# Side-chain requirements at the interface of a minibinder and an Amphiamblys protein

## The starting design

The starting design is a helical minibinder of 67 residues that lays its first two helices against the target, an integrase zinc-binding domain-containing protein from Amphiamblys sp. WSBS2006, possibly represented here by a single domain. All structures and changes in binding described here are computed by a model, not measured.

Target sequence: MPFAWTASALKELIVFLKTGKHQPLRSKEQRKATVRRANSFRLQETALLYFWKKEKSWRRVYLEEEAADKKAHLEEIHRRGHAGHIATRKAAAEEIYPVRDSEIEEVISECRVCDHKGKR

Starting binder sequence: QLSPSEESDELFQQIQERFLARALAAGASEDEAAYRLYEFQGKLAPIYLREDEESRRRMRAILAALQ

Backbone model:
């Protein structure tokens, strides 16, 4: 079954990575899927990282309650060059997974340095 | 009495529980122990996922070595 990127699914995965324990009432097939999926993740202290096989690099995964931290990270990425949406999203995708268009648009729209017109 | 599939699950669970308990008993913090388990789990998972008799023999040996 495909892995859903919900807060509860990520928290379940983190508990498994830390303790080896599954949520109650998971079927054998669900437990095996969790074990396979865990191979794509790493815990570094409290940070959850996701391995992007295509580029063989790790991306930071933020939980729902870490939204402010995610936004601050996206703001920092944008401030490096004050790029438009496409370029900022590409840069963010190298460090964060997933990255949503709405999150990028919010960061750019709130940037006082940027002329909201003329960005890529 | 456990089926082979249930034995694989039980071995996998017991190995991880004992590994974590040993790390804590040796003085690791909870965060350090969880990180060590994470690294070990990455090596253990391919063995568990085979679900064949050889993988169960290996897991029985691993569990015994963890005492």
């Amino acid at each position: 079954m495909p892995f859903a990127w919900t807060a509860s699914a990520l928290k379940e995965l983190i508990v498994f990575l830390k303790t080896g324990k599954h949520q109650p009432l998971r079927s054998k097939e669900q437990r095996k899927a969790t074990v396979r999926r865990a191979n794509s993740f790493r815990l570094q202290e409290t940070a959850l990282l996701y391995f992007w096989k295509k580029e063989k690099s790790w991306r930071r995964v933020y939980l729902e309650e870490e939204a402010a931290d995610k936004k601050a990270h996206l703001e920092e990425i944008h401030r490096r060059g004050h790029a438009g949406h496409i370029a900022t999203r590409k840069a963010a995708a190298e460090e964060i997974y997933p990255v949503r268009d709405s999150e990028i648009e919010e960061v750019i729209s709130e940037c006082r340095v940027c002329d909201h017109k003329g960005k890529r | 009495q456990l089926s082979p599939s249930e034995e694989s699950d039980e071995l996998f669970q017991q190995i991880q529980e004992r590994f974590l308990a040993r790390a804590l008993a040796a003085g690791a913090s909870e965060d350090e122990a969880a990180y060590r388990l994470y690294e070990f789990q990455g090596k253990l998972a391919p063995i568990y996922l085979r679900e064949d008799e050889e993988s169960r023999r290996r897991m029985r040996a691993i569990l015994a070595a963890l005492q």

On the binder's first helix, Ser5 hydrogen bonds to target Lys28, Asp9 forms salt bridges with target Lys28 and Arg31, and Phe12 rests against target Phe16 and Val35. Along the second helix, Ala34 meets target Lys18, Leu37 meets target Thr19, Tyr38 lies against target Leu17 and Arg42, and Gln41 hydrogen bonds to the backbone of target Phe16. Further on, binder Tyr48 and Leu49 cover target Lys32 and Val35, and Glu51, in the following loop, pairs with target Lys28 and Lys32.

Each new design derives from the working design, the best found up to that point. All replacements are in the binder.

## The central contact and the basic target helix

Replacing Leu20 with Arg and Gln41 with Arg is predicted to weaken binding greatly. In the starting design, Leu20 on the first helix only grazes target Lys18, while Gln41 bonds to the backbone of target Phe16. The model cannot place the variant reliably, so there are no new contacts to interpret, although added positive charge may be unwelcome on this basic target. The starting design is retained.

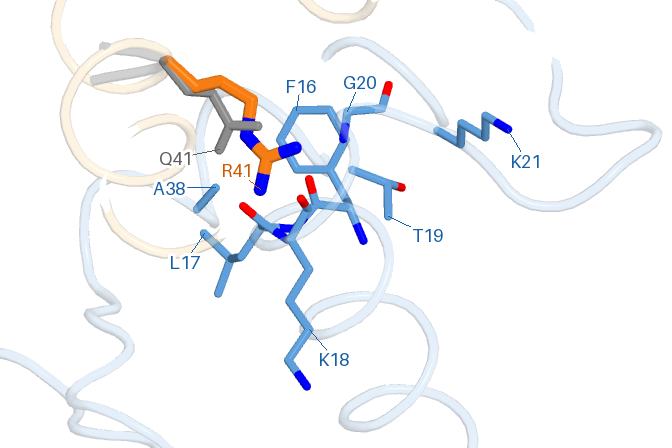
Gln41 to Arg is overlaid on the earlier design's pose near target Phe16, Leu17 and Thr19, with the old side chain gray, the new one orange and target residues blue. Each close-up shows one of several predicted models, with close polar atoms joined by dashes; the text goes by what most predictions agree on, which may be fewer bonds.

The pairing of Tyr35 to Gln with Gln41 to Arg is predicted to strengthen binding. Arg41 lies against both target Phe16 and Leu17 and hydrogen bonds to the backbone of each, where glutamine reached only the former. Its length and hydrogen bond donors plausibly suit the exposed carbonyls at the end of this target helix. Position 35 stays peripheral, while binder Glu17 gains contact with target Lys21. Neither replacement is isolated, but the result casts suspicion on Arg20 in the previous design. Both enter the working design.

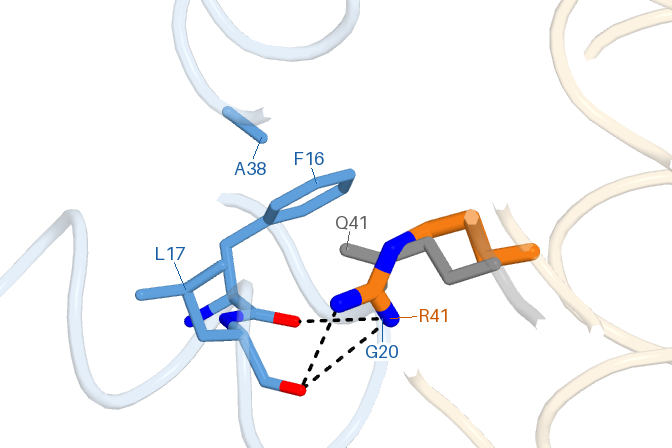
Gln41 to Arg is shown with target Phe16, Leu17, Gly20 and Ala38.

With Asp9 to Trp and Gln35 to Asp, the design is far less likely to bind, by the model. No dependable bound arrangement emerges. Gln35 had only marginal contact with the target strand, whereas Asp9 paired with target Lys28 and Arg31, so exchanging its carboxylate for a bulky neutral ring is the more probable cause. Neither replacement is kept.

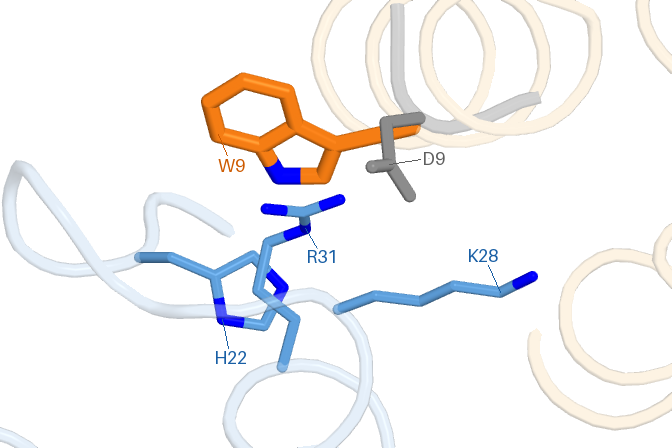
Asp9 to Trp appears beside target His22, Lys28 and Arg31.

## The edge of the target strand

The single replacement Tyr38 to Gln makes binding more likely, by the model. The tyrosine lay against target Leu17 and Arg42 and hydrogen bonded to the backbone of target Phe41. Glutamine keeps the contact with target Leu17 but now touches target Leu43 and bonds to its backbone. An amide can both donate and accept hydrogen bonds, and may fit this strand edge better than a large ring. Although binder Glu17 loses its close contact with target Lys21, Gln38 is carried forward.

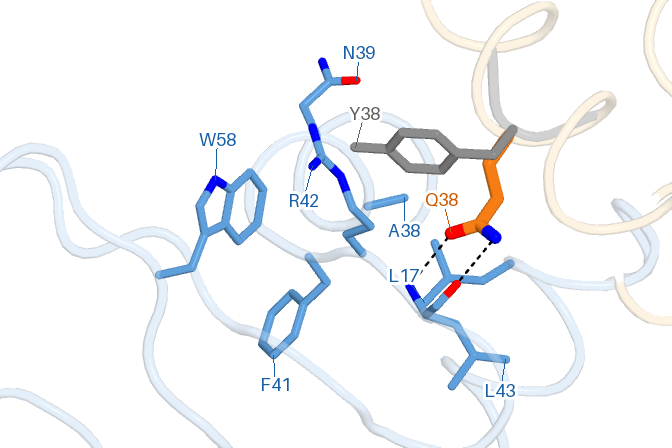
Tyr38 to Gln is shown among target Leu17, Phe41, Arg42 and Leu43.

## The first helix and the flanking contacts

Changing Asp9 to Leu and Gln35 to Met is predicted to weaken binding sharply. Leu9 still touches target Arg31, but the salt bridges disappear, as does the backbone hydrogen bond between binder Ser5 and target Lys28. Met35 gains a contact with target Gln44, which evidently does not compensate, and the working design stands.

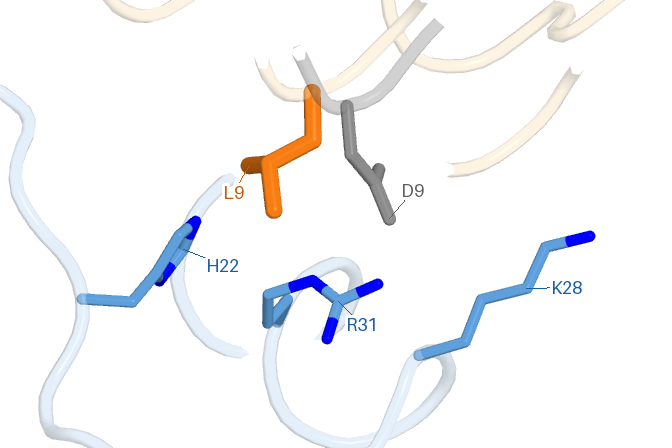
Asp9 to Leu, from the paired replacement, is drawn with target His22, Lys28 and Arg31.

Asp9 to Leu on its own leaves the design far less likely to bind, by the model. Leucine again retains only contact with target Arg31. Binder Ser5 loses its hydrogen bonds to target Lys28, and Gln38 slips away from target Leu17. The replacement at position 9 is thus sufficient for a large loss and is discarded. The aspartate probably both complements the local positive charge and holds target Lys28 where the serine can reach it.

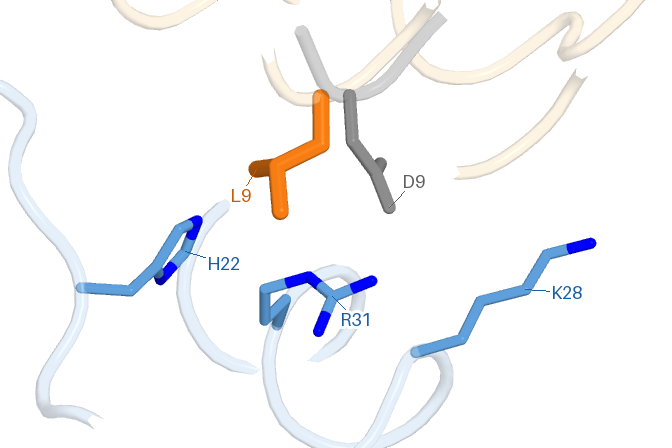
Asp9 to Leu alone is drawn with target His22, Lys28 and Arg31.

Together, Ser5 to Gln and Ser8 to Gln are predicted to weaken binding substantially. Gln5 lies against target Lys28 without the serine's hydrogen bonds, and Gln8 gives up the faint contact that Ser8 had with the same lysine. Binder Asp9 also sits less closely against it. The longer side chains may disturb this compact polar network, and both serines stay.

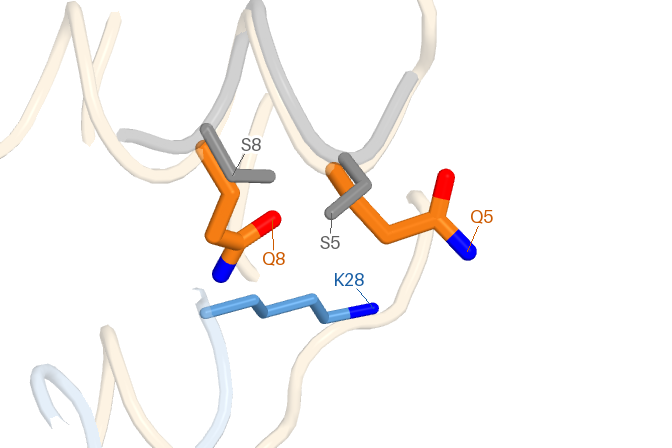
Ser5 to Gln and Ser8 to Gln are shown with target Lys28.

A design carrying Glu17 to Arg and Ala34 to Gly is much less likely to bind, by the model. Glu17 brushed target Lys21 and Ala34 rested on target Lys18, but neither new residue keeps a lasting contact. Reversing a charge near a lysine could be unfavorable, and glycine both removes a methyl group and tends to destabilize a helix. These effects cannot be separated, and the pair is dropped.

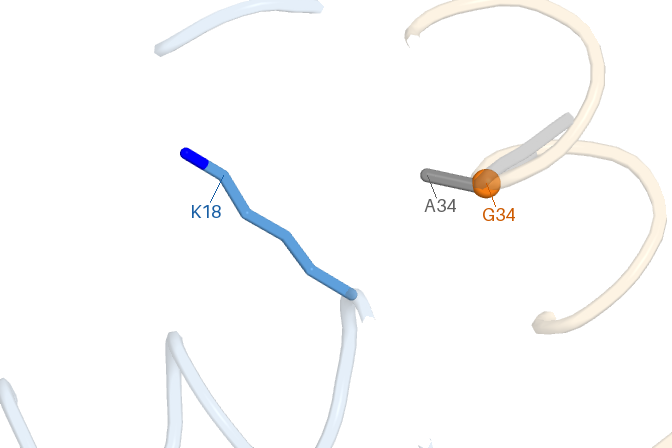
Ala34 to Gly is shown beside target Lys18.

Replacing Ser5 with Asp and Phe12 with Gly is predicted to weaken binding severely. Ser5 bonded to target Lys28 and Phe12 covered target Val35, whereas the variant has no trustworthy placement. Aspartate might in principle pair with the lysine, so the lost aromatic ring and a more flexible first helix are plausible, though unproven, causes. The working design is unchanged.

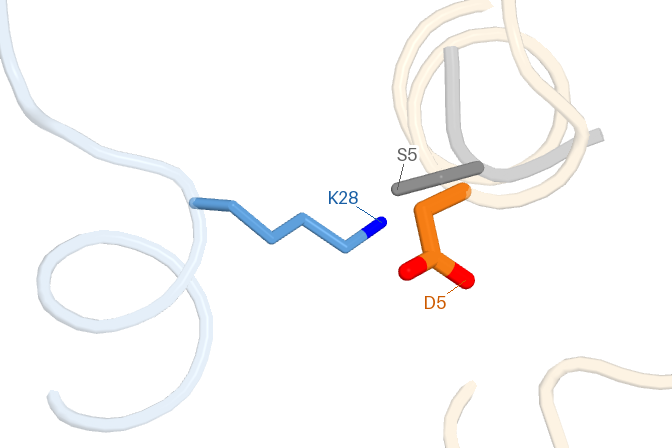
Ser5 to Asp is overlaid on the earlier design's pose next to target Lys28.

With Ser5 to Tyr and Leu37 to Ala, binding becomes less likely, by the model. Tyr5 keeps the backbone hydrogen bond to target Lys28 and leans against that residue, but lacks the serine's side-chain bond. Ala37 no longer reaches target Thr19, and binder Arg41 shifts its packing from target Leu17 to Gly20. Either site could account for the decline, and neither replacement is adopted.

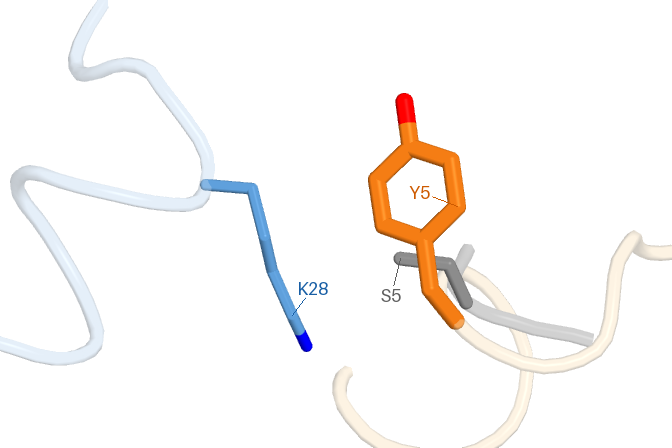
Ser5 to Tyr is drawn with target Lys28.

## The second helix and its neighbors

The combination of Arg41 to His and Leu49 to Phe is predicted to weaken binding markedly. His41 touches target Phe16 and Val35 but makes none of the arginine's backbone hydrogen bonds. Phe49 meets target Lys32, Val35 and Arg36, just as leucine did. The contacts therefore point toward position 41, although a poor fit of the larger ring at position 49 cannot be excluded. Arg41 and Leu49 remain.

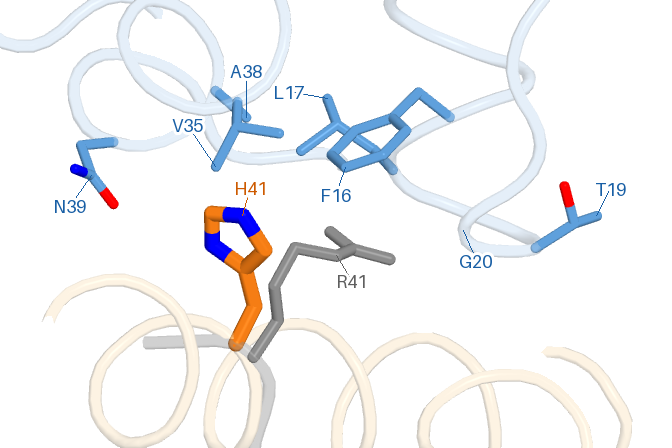
Arg41 to His is shown among target Phe16, Leu17, Gly20 and Val35.

Changing Tyr48 to Asp and Leu49 to Gln makes the design far less likely to bind, by the model. The original pair covered target Val35 and the adjacent Lys32, and the variant finds no convincing position on the target. Polar side chains presumably serve this nonpolar patch poorly, even with positive charges nearby to attract an aspartate. Both replacements are set aside.

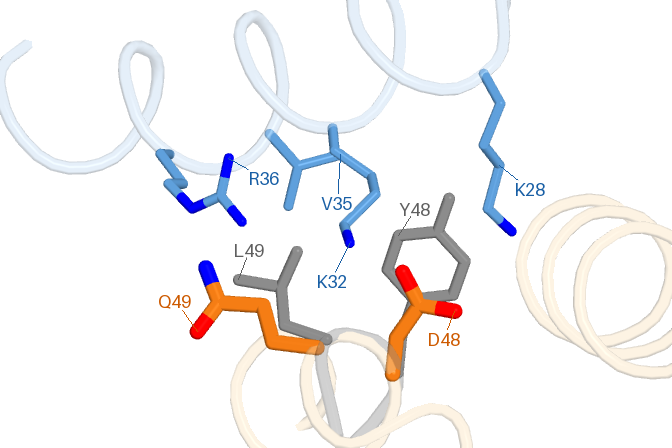
Tyr48 to Asp and Leu49 to Gln are overlaid on the earlier design's pose with target Lys28, Lys32, Val35 and Arg36.

Leu20 to Val, made together with Gln38 to Lys, is predicted to weaken binding greatly. In the working design, Leu20 contacts target Thr19 and Gln38 bonds to the backbone of target Leu43. The variant's placement is too uncertain to give contacts. Lysine cannot accept a hydrogen bond and would bring positive charge near target Arg42, while valine is shorter than leucine and less suited to a helix. Either may contribute, and neither is kept.

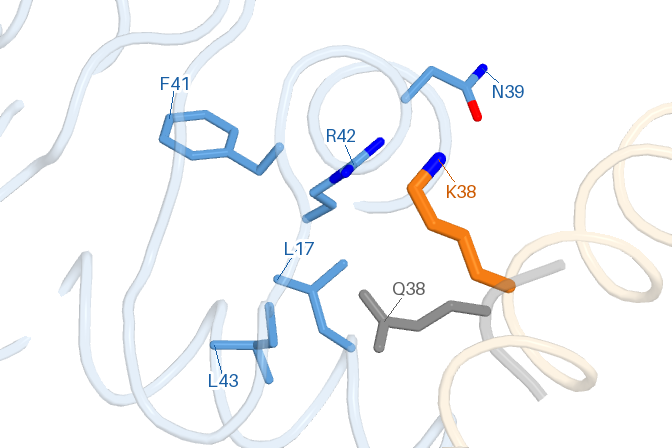
Gln38 to Lys appears with target Leu17, Phe41, Arg42 and Leu43.

A design carrying Glu39 to Asp and Ser55 to Ala is more likely to bind, by the model. Glu39 had no persistent partner on the target, but Asp39 forms a salt bridge with target Arg42. Binder Gln35 also gains hydrogen bonds to that arginine and to the backbone of target Leu43. Since the charge is unchanged, the shorter side chain may simply position it better. Position 55, on the third helix, has no lasting target contact before or after, although alanine could stabilize that helix. Both replacements join the working design.

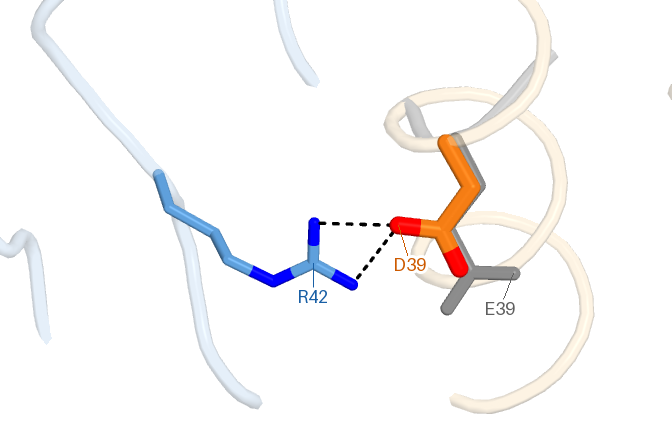
Glu39 to Asp is shown with target Arg42.

The single replacement Arg41 to Met is predicted to weaken binding. Methionine still rests on target Phe16, but loses contact with target Leu17 and cannot bond to either backbone as arginine did. Nearby, binder Leu20 gains contact with target Thr19 as Leu37 loses it. A long, flexible side chain is apparently not enough without the polar tip, and Arg41 is retained.

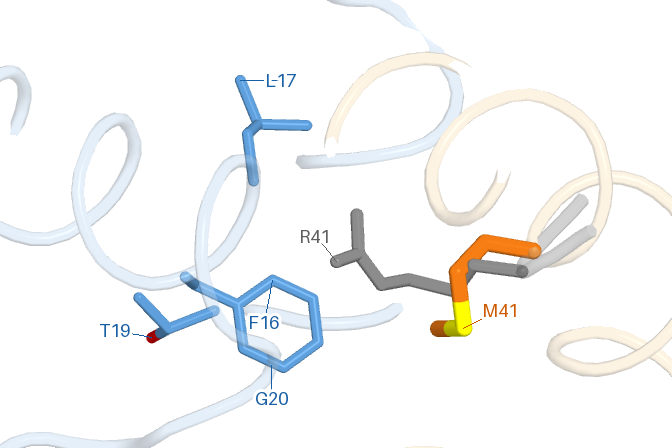
Arg41 to Met is drawn with target Phe16, Leu17, Thr19 and Gly20.

With Gln16 to Arg and Ala45 to Asp, the design is much less likely to bind, by the model. Gln16, on the first helix, lightly touched target Thr19 and Gly20, and Ala45 sat just within reach of target Val35. The variant cannot be positioned with confidence, so its contacts offer no explanation. Burying a charge beside the valine, or adding an arginine near target Lys21, could be costly. Neither replacement is carried forward.

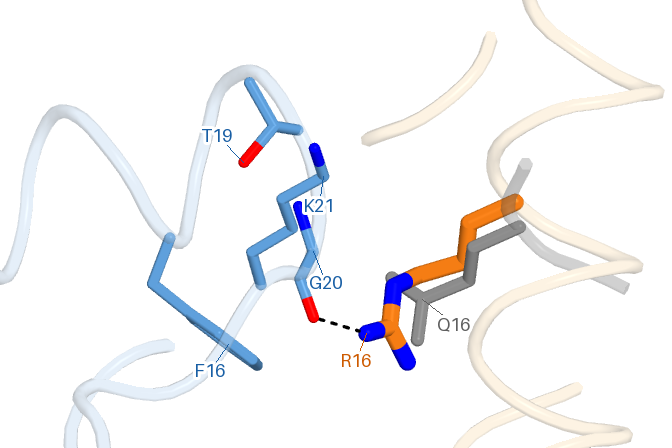
Gln16 to Arg is shown near target Phe16, Thr19, Gly20 and Lys21.

## The complete interface

The best design overall carries Tyr35 to Gln, Tyr38 to Gln, Glu39 to Asp, Gln41 to Arg and Ser55 to Ala. By the model, it is far more likely to bind than the starting design, and its interface is predicted with confidence.

Final binder sequence: QLSPSEESDELFQQIQERFLARALAAGASEDEAAQRLQDFRGKLAPIYLREDEEARRRMRAILAALQ

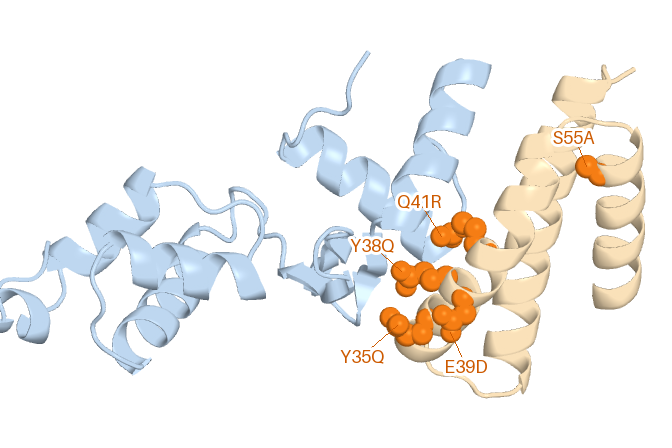
The whole final complex shows the target in pale blue and the binder in pale orange, with side chains that differ from the start as orange spheres.

Against target Lys28 and Arg31, the predictions favor an acidic residue at binder position 9, supported by a small hydrogen-bonding side chain at position 5, with Glu51 bridging target Lys28 and Lys32. Around target Val35, they favor the aromatic and aliphatic cover of binder Phe12, Tyr48 and Leu49, and at target Lys18 and Thr19 the nonpolar Ala34 and Leu37, although this evidence comes from paired replacements. The backbone of target Phe16 and Leu17 is best served by a long hydrogen bond donor, arginine, at position 41. Along the strand at target Arg42 and Leu43, the preferred arrangement has amides at binder positions 35 and 38 and a short acid at 39.

The predictions most clearly disfavor hydrophobic replacements for binder Asp9 or Arg41. With less certainty, they also argue against glycine at helical contact positions, bulkier residues at position 5, polar or charged groups over target Val35, and added positive charge that faces this basic surface without a hydrogen-bonding partner.